Editing a minibinder against CarD

The target is caffeyl-CoA reductase-Etf complex subunit CarD, from the TACK group.

Target sequence: MEIVVCVKVVPKVEQVRLDPITKTVDRTSAENELNDADKNAVEAALQLKDRYGSRVTVLSMGPLFFEPLLKLCVAMGADDAILLSDKAFAGADTYATSYVLAQAIKRLRPDIILCGESTSDSGTAQVPPQIAEWLGYPNISYVSHISIEDRVVVAKRTVKGGYEVVKVPLPVVMSVELGSNTPRFPDFKRKRWAEREFKITIWTANDLELDLNLTGKTGSKTEVIELHPIAPPQRLRKFLEGSEEEKARAIIKIIRESKG

Starting binder: DEDLREVENSDAQILAFIASPPDDPDRPARISLLMYRDADGRVHANPFASDTDAAPSGEYTGRVRFQGQEYEVKVRITH

Predicted complex (target, then binder):
């Protein structure tokens, strides 16, 4: 049984650059992390692997600097990781992103596709339903528990006023409810192996059958049209002490705190 | 300078701002961006697509801080 988990990288609240003097790989240079709901999706896949012997592939679309976080998913227990990375994918909104993810999923031919479900109040139009639409697969949202009976998924999902249990044939797209499980910590030996020796697979546009008009900025309904630097207020004249990391963190914090 | 470039190149960030459409200030949307500095030192901001499908069509303006510099960003959403 093949499981694909789609994940995305999100910022931490306050990011600080690491000291460039050290060459140690114990810390990420970017203060990015996996989306919390996507951590729940990875864990759900790993529980299915533990219970049924499923094979788990983590899939993401983004720049090459996403690699360390995909290696973290491998460190947690995922069998493989694929990063979709190409200039043609730049500037993609959810519509263009879900198209490329769906085309990669077609190549992988999984039985189950798992995604994170961030919140119920901000999004009814999300990447998981869009992937399911591109694939022609059933989509089950707010899933808190998954079991497999032959070629049928039995999923418990949260609905208004309670829950329901749904039986759906494979293949199926499911979004895992935020907080529905506790994501495991990576084994230290596996984490070290993943960081040093595991090689993620990188697919470009040439590795997929794509209509490039549906990719990236061109395929998107959302576009950044202006980006302008703003001069900081003059009253932020504070002398900072400490390591370079501590200075950078303090400066970012001061700027954020002065923003109205 | 080489050390500053190395740190900057490793600190691409996913940032968000909250903005309302010009015609409906009571309908805030969260707009997420992938921001990074390329090898030529140019800063890029691309939509990061988790929240934009909930927002009505329109132009949204907000502010984000990236690498100690504040930016004003305008985003167009078309449905």
């Amino acid at each position: 049984m093949e499981i694909v988990v789609c994940v995305k990288v999100v910022p931490k609240v306050e990011q600080v650059r690491l000291d460039p003097i050290t060459k140690t790989v114990d810390r990420t240079s970017a203060e990015n992390e996996l989306n919390d709901a996507d951590k729940n999706a990875v864990e759900a896949a790993l529980q299915l692997k533990d219970r049924y012997g499923s094979r788990v592939t983590v899939l993401s679309m983004g720049p090459l600097f996403f690699e360390p976080l995909l290696k973290l998913c491998v460190a947690m227990g995922a069998d493989d990781a694929i990063l979709l990375s190409d200039k043609a994918f730049a500037g993609a909104d959810t519509y263009a992103t879900s198209y490329v993810l769906a085309q990669a999923i077609k190549r992988l031919r999984p039985d189950i596709i798992l995604c994170g479900e961030s919140t119920s109040d901000s999004g009814t139009a999300q990447v998981p339903p869009q992937i399911a639409e591109w694939l022609g697969y059933p989509n089950i949202s707010y899933v808190s528990h998954i079991s497999i009976e032959d070629r049928v998924v039995v999923a418990k999902r949260t609905v208004k006023g309670g829950y329901e249990v749904v039986k759906v044939p494979l293949p199926v797209v499911m979004s895992v409810e935020l907080g529905s499980n506790t994501p495991r910590f990576p084994d230290f030996k596996r984490k070290r192996w993943a960081e040093r020796e595991f090689k993620i697979t990188i697919w470009t546009a040439n590795d997929l059958e794509l209509d490039l008009n549906l990719t990236g900025k061109t395929g998107s309904k959302t576009e950044v049209i202006e980006l302008h630097p703003i001069a900081p207020p003059q009253r932020l004249r504070k002398f900072l002490e400490g390591s370079e990391e501590e200075k950078a963190r303090a400066i970012i914090k001061i700027i954020r705190e002065s923003k109205g | 300078d080489e050390d500053l470039r190395e740190v900057e190149n490793s600190d691409a960030q996913i940032l968000a701002f909250i903005a309302s459409p010009p015609d409906d200030p009571d309908r805030p949307a969260r707009i997420s961006l992938l921001m990074y500095r390329d090898a030529d030192g140019r800063v890029h901001a691309n939509p990061f697509a988790s929240d934009t499908d909930a927002a009505p069509s329109g132009e949204y303006t907000g502010r984000v801080r990236f690498q100690g510099q504040e930016y004003e960003v305008k985003v167009r959403i078309t449905h």

All structures and outcomes here are computed predictions, not experimental measurements.

1. Binder L33, in the second strand, has no assignable contacts because the starting design cannot be placed reliably on the target. Is L33S a predicted upgrade? No, it is a predicted downgrade. The variant is not reliably placed either, so contacts offer no explanation, though serine may support a strand less well than leucine. The start remains the running best.

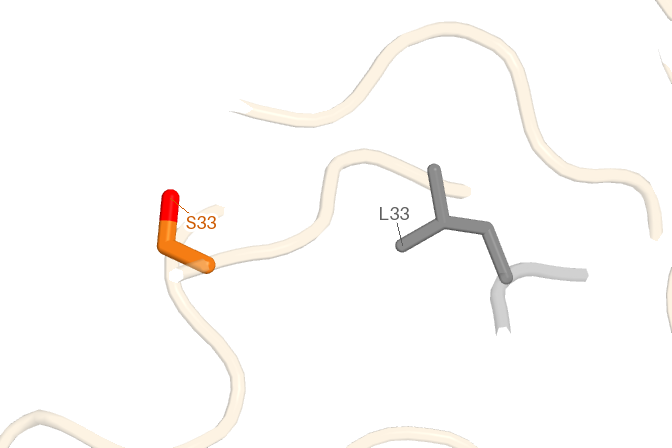
L33S is shown with the old binder laid onto the new pose, the old side chain gray and the new one orange; target residues, blue in these close-ups, are too distant to appear. Dashes in these pictures mark polar contacts in a single prediction; the text goes by what most predictions agree on, which may be fewer bonds.

2. Binder P47 and V75 lie in strands and A49 in a loop, all without known target partners. Do P47V, A49G and V75T together damage predicted binding? They don't; modelled binding is stable. The binder's placement is still uncertain, leaving no contacts to interpret, and the edits are dropped.

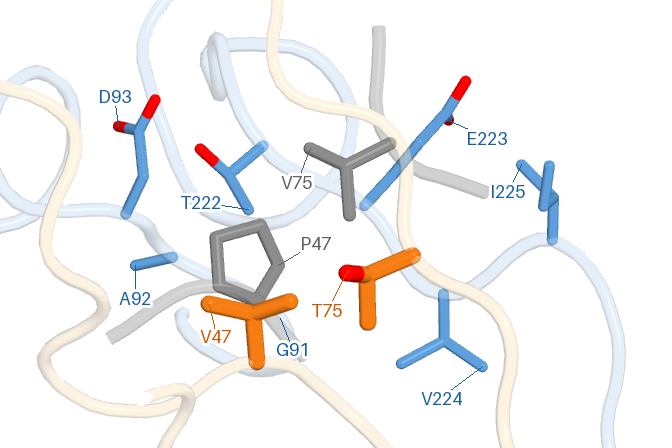
P47V and V75T are shown with target G91 to D93 and T222 to I225.

3. Binder loop residues R5 and F48 likewise have no known partners. True or false: R5F, P47V and F48Y would boost predicted affinity? True, computed affinity rises greatly, and the binder takes a definite position. Its F5 lies against target G62, P63 and A90, and its V47 against target D93, T222 and E223. Binder Y48 meets target K8, V9 and F66 and hydrogen-bonds to the V9 backbone. The aromatic rings plausibly anchor separate patches, though no edit can take sole credit. All three are carried forward.

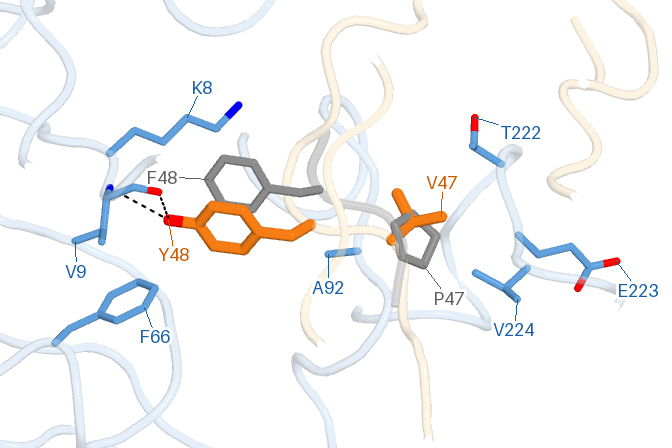
P47V and F48Y are shown with target K8, V9, F66, A92 and T222 to V224.

4. Binder D53, in a loop, rests against target Q126. Does D53E make the binder bind better in the model? No, predicted binding stays about the same. The longer side chain touches target A125 instead, apparently trading one modest contact for another at unchanged charge. The edit is not kept.

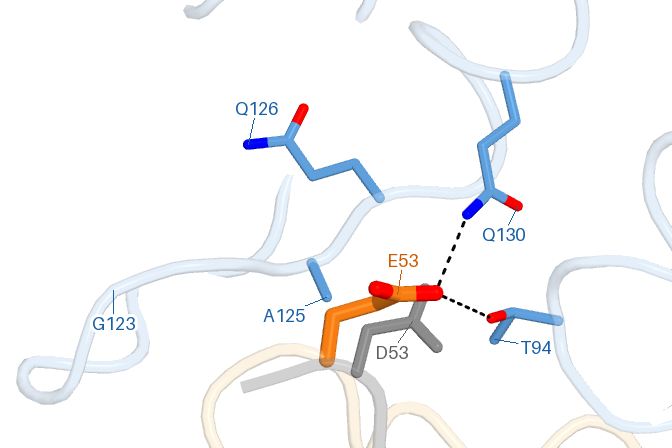
D53E is shown with target T94, G123, A125, Q126 and Q130.

5. Binder I14, in the first strand, contacts target V10, P11, N32, F65 and F66. Binder E70, in the last strand, pairs backbones with target I230. The claim is that I14H with E70Y is a better predicted binder than the running best; agree or disagree? Disagree; it is predicted to bind far worse. Binder Y70 keeps the pairing and adds target T22, P232 and P233, but binder H14 retains only target P11. A polar ring probably suits that largely hydrophobic patch poorly, although the edits are not separated. Both are dropped.

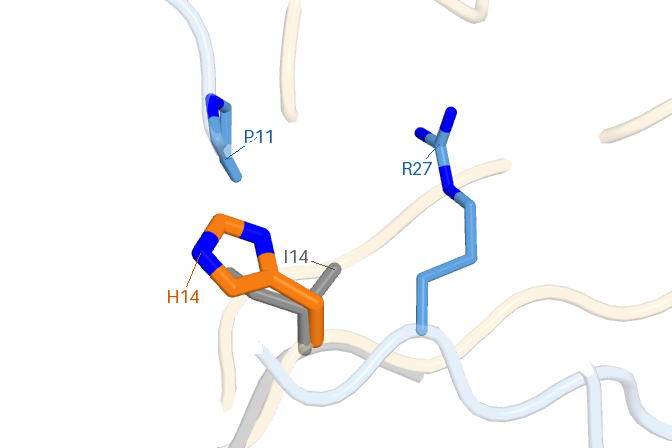
I14H is shown with target P11 and R27, the old binder laid onto the new pose.

6. Binder N9, in a loop, touches target F65. In the last strand, binder Y71 lies along target L227 to P229, while binder R76 touches target I225 and forms backbone bonding and a salt bridge with target E223. Are N9I, Y71N and R76W a predicted upgrade? No, they are a large predicted downgrade, with no dependable placement left. Losing tyrosine's broad surface and arginine's charge could undo the strand pairing, but the blame cannot be divided. None is kept.

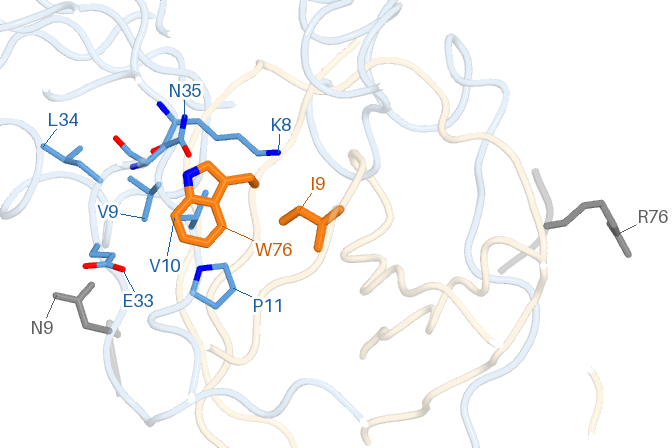
R76W and N9I are shown with target K8 to P11 and E33 to N35, the variant laid onto the earlier design's pose.

7. Binder A49 touches target T97, and its backbone hydrogen-bonds to target K8 and A92. Does A49G alone damage predicted binding? It doesn't; modelled binding improves. Of those contacts, glycine keeps only the A92 bond, so the local picture does not explain the gain. Its flexibility may let neighbours settle: binder S32 now hydrogen-bonds to target D121, and binder V47 and D51 reach target G91 and Q126, respectively. This edit joins the running best.

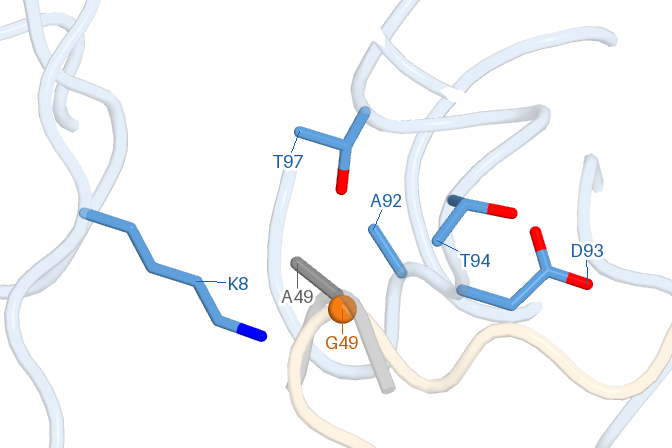
A49G is shown with target K8, A92, D93, T94 and T97.

8. Binder L33 grazes target V224, binder loop residue D51 meets target T94, T124 and Q126, and binder E70 pairs with target I230. True or false: L33Y, D51I and E70P would boost predicted affinity? False; computed affinity falls sharply, and the binder's position becomes uncertain. Proline lacks the backbone NH used in strand pairing, and isoleucine puts a greasy group among polar residues. Either could contribute, as could tyrosine's bulk. All are discarded.

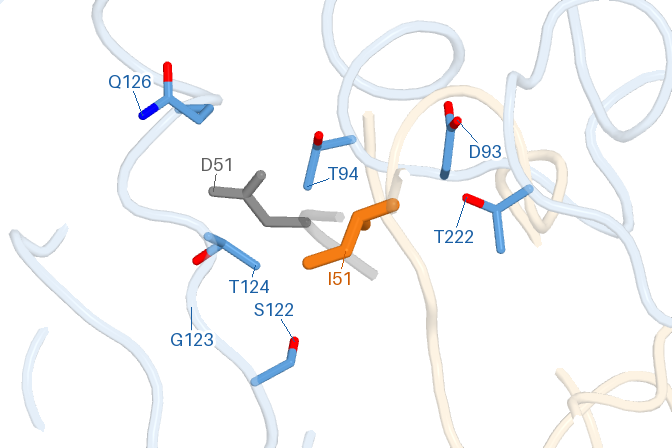
D51I is shown with target D93, T94, S122 to T124, Q126 and T222, the variant laid onto the earlier design's pose.

9. Binder L34, in the second strand, sits against target P63 and F65. Does L34F make the binder bind better in the model? No, it is predicted to bind much worse. Phenylalanine touches the same residues, but the binder shifts, losing the hydrogen bonds from its S32 to target D121 and from its V47 to target A92. The ring is probably too bulky to fit without displacing other contacts. Leucine stays.

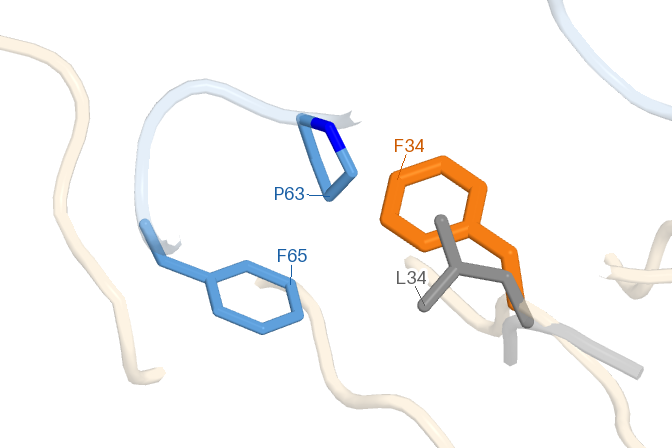
L34F is shown with target P63 and F65.

10. Binder I14 now contacts target V9, P11 and F66. The claim is that I14V is a better predicted binder than the running best; agree or disagree? Disagree; it is predicted to bind worse. Valine keeps target P11 and F66 and gains V10 and N32, but loses V9, and binder S32 releases target D121. Isoleucine's extra carbon may fill this patch better, which would also fit the result with histidine. Isoleucine stays.

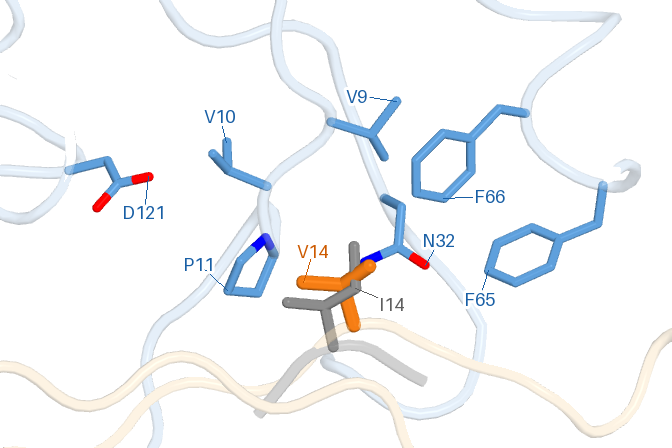
I14V is shown with target V9 to P11, N32, F65, F66 and D121.

11. Binder F5 spreads over target G62, P63, S85 to K87, F89 and A90. Binder V47 touches target G91, D93, T222 and E223 and pairs backbones with target A92. Are F5R and V47N a predicted upgrade? No, they are a predicted downgrade. Binder R5 finds no lasting partner. Binder N47 hydrogen-bonds to target G91 and A92 but loses D93 and E223, and the salt bridge from binder R76 disappears. Polar groups seem poor replacements for this nonpolar packing, though their separate effects are unknown. Neither is kept.

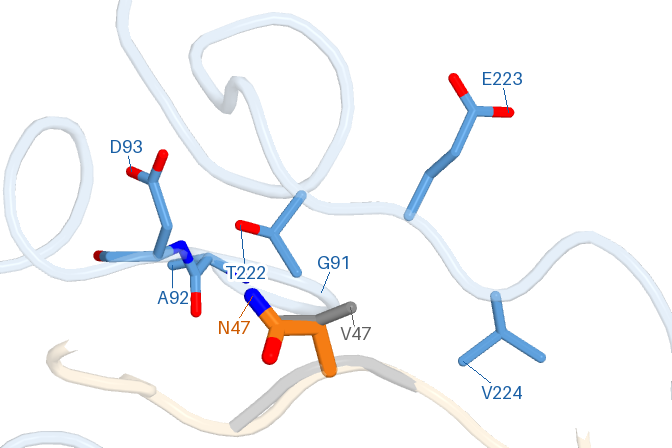
V47N is shown with target G91 to D93 and T222 to V224.

12. Among the binder's strand residues, V43 brushes target L227, A45 rests on it, and R63 touches target I230. Do V43S, A45M and R63M damage predicted binding? They do; modelled binding suffers. Binder M45 adds target V224 and binder M63 adds target K23, but binder S43 loses contact, and binder D51 leaves target T94 and Q126. The methionines may nudge the binder out of place, though the cause is unclear. The edits are dropped.

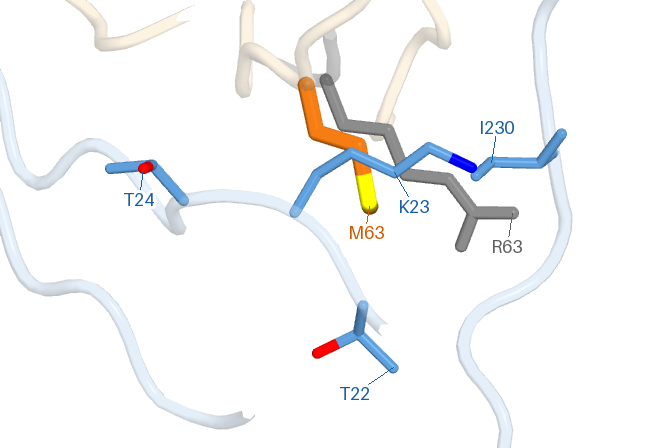
R63M is shown with target T22, K23, T24 and I230.

13. Binder S32 hydrogen-bonds to target D121, binder G49 pairs with target A92, and binder D51 meets target T94, T124 and Q126. True or false: S32D, G49N and D51N would boost predicted affinity? False; computed affinity stays level. Binder D32 trades the D121 bond for a salt bridge with target K8. Binder N49 adds target K8 and T97, while binder N51 only skims its surroundings. Gains and losses plausibly cancel, and the running best is unchanged.

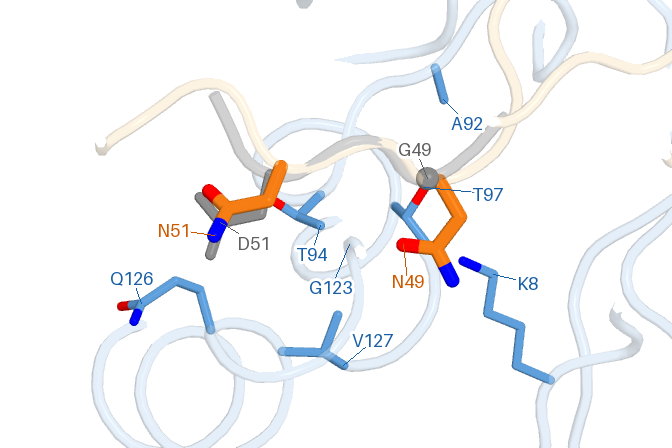
G49N and D51N are shown with target K8, A92, T94, T97, G123, Q126 and V127.

14. Binder A16, in the first strand, lightly contacts target R27 and D121, and binder V75 lies against target V224. Do A16P and V75T make the binder bind better in the model? Yes, predicted binding goes up. Binder P16 nestles against target V16, V25 and D121, while binder T75 keeps target V224 and adds E223. Binder I14 and L15 also engage target R27. Proline may supply a rigid nonpolar surface, and threonine keeps valine's strand-friendly branching, but neither is tested alone. Both are carried forward.

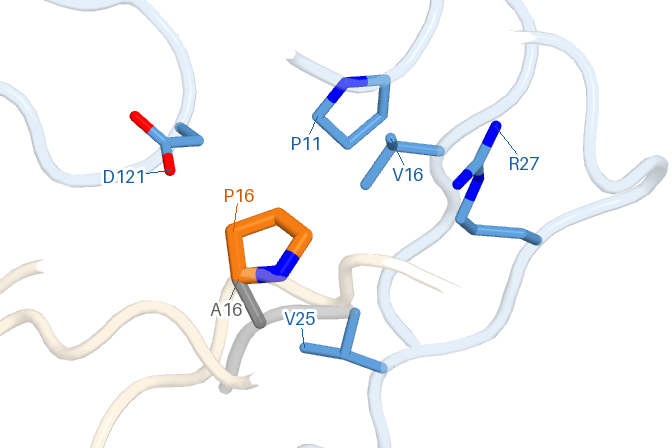
A16P is shown with target P11, V16, V25, R27 and D121.

15. In the binder's opening loop, E6 has no regular partner, while N9 hydrogen-bonds to target N32 and touches target F65. Binder S32 touches and hydrogen-bonds to target D121. The claim is that E6D, N9E and S32T give a better predicted binder than the running best; agree or disagree? Agree, it is predicted to bind better. Binder E9 and T32 preserve those hydrogen bonds, and binder D6 reaches target L64. Nearby, binder D3 pairs backbones with target K87, and binder L4 moves onto target L64 and T204. Better seating of the loop may explain the joint gain. All three are kept.

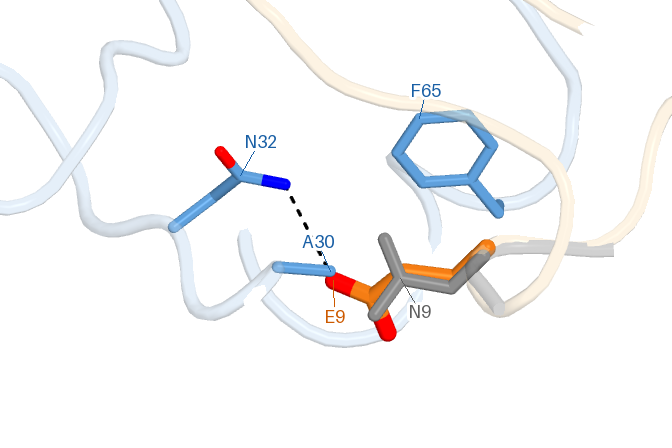
N9E is shown with target A30, N32 and F65.

16. Binder F5 covers target P63, D86 and A90, and binder V47 meets target D93, T222 and E223. Binder E72 pairs backbones with target H228 and touches target I230. Are F5I, V47A and E72R a predicted upgrade? No, they are a predicted downgrade. Binder R72 keeps the same contacts, but binder I5 loses target P63 and A90, and binder A47 makes only glancing contact. The salt bridge from binder R76 also goes. Smaller side chains at 5 and 47 probably leave their sites underfilled, though neither is isolated. The edits are dropped.

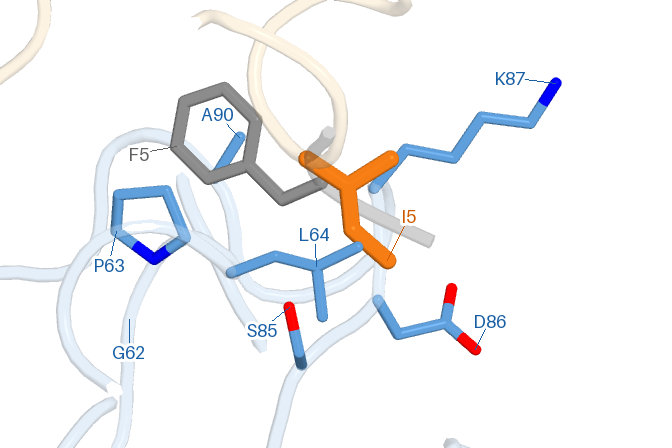
F5I is shown with target G62 to L64, S85 to K87 and A90.

Design 15 is the best overall, with far better predicted binding than the start and a confidently modelled interface. It carries R5F, E6D, N9E, A16P, S32T, P47V, F48Y, A49G and V75T.

Final binder: DEDLFDVEESDAQILPFIASPPDDPDRPARITLLMYRDADGRVHANVYGSDTDAAPSGEYTGRVRFQGQEYEVKTRITH

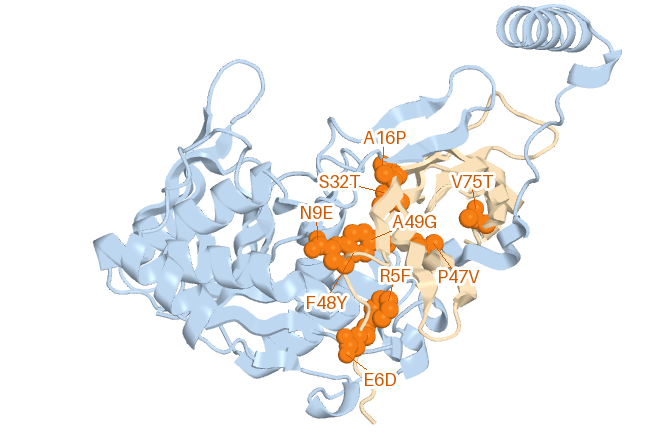
The final complex is shown with the target pale blue, the binder pale orange and the side chains that differ from the start as orange spheres.

What does this target want from a binder? The predictions favor closely fitted nonpolar side chains: aromatic F5 over target P63 and A90, I14 against target V9, P11 and F66, L34 against target P63, and V47 beside target T222. Binder Y48 adds a ring beside target F66 and a hydrogen bond to the target V9 backbone. Single edits support isoleucine over valine at binder position 14, leucine over phenylalanine at 34 and glycine over alanine at 49. The other preferences rest on grouped edits and modelled contacts.

The predictions also favor a last strand, binder E70 to T78, that pairs along target K221 to I230, with binder Y71 over target L227 to P229 and binder K74 and R76 forming salt bridges to target E226 and E223. Binder P16 suits the nonpolar patch at target P11 and V16, and a small hydroxyl side chain at binder position 32 suits target D121. They argue against leucine giving way to a ring at binder position 34, smaller or polar replacements at 5, 14 and 47, and edits that threaten the last strand's pairing, such as proline at 70.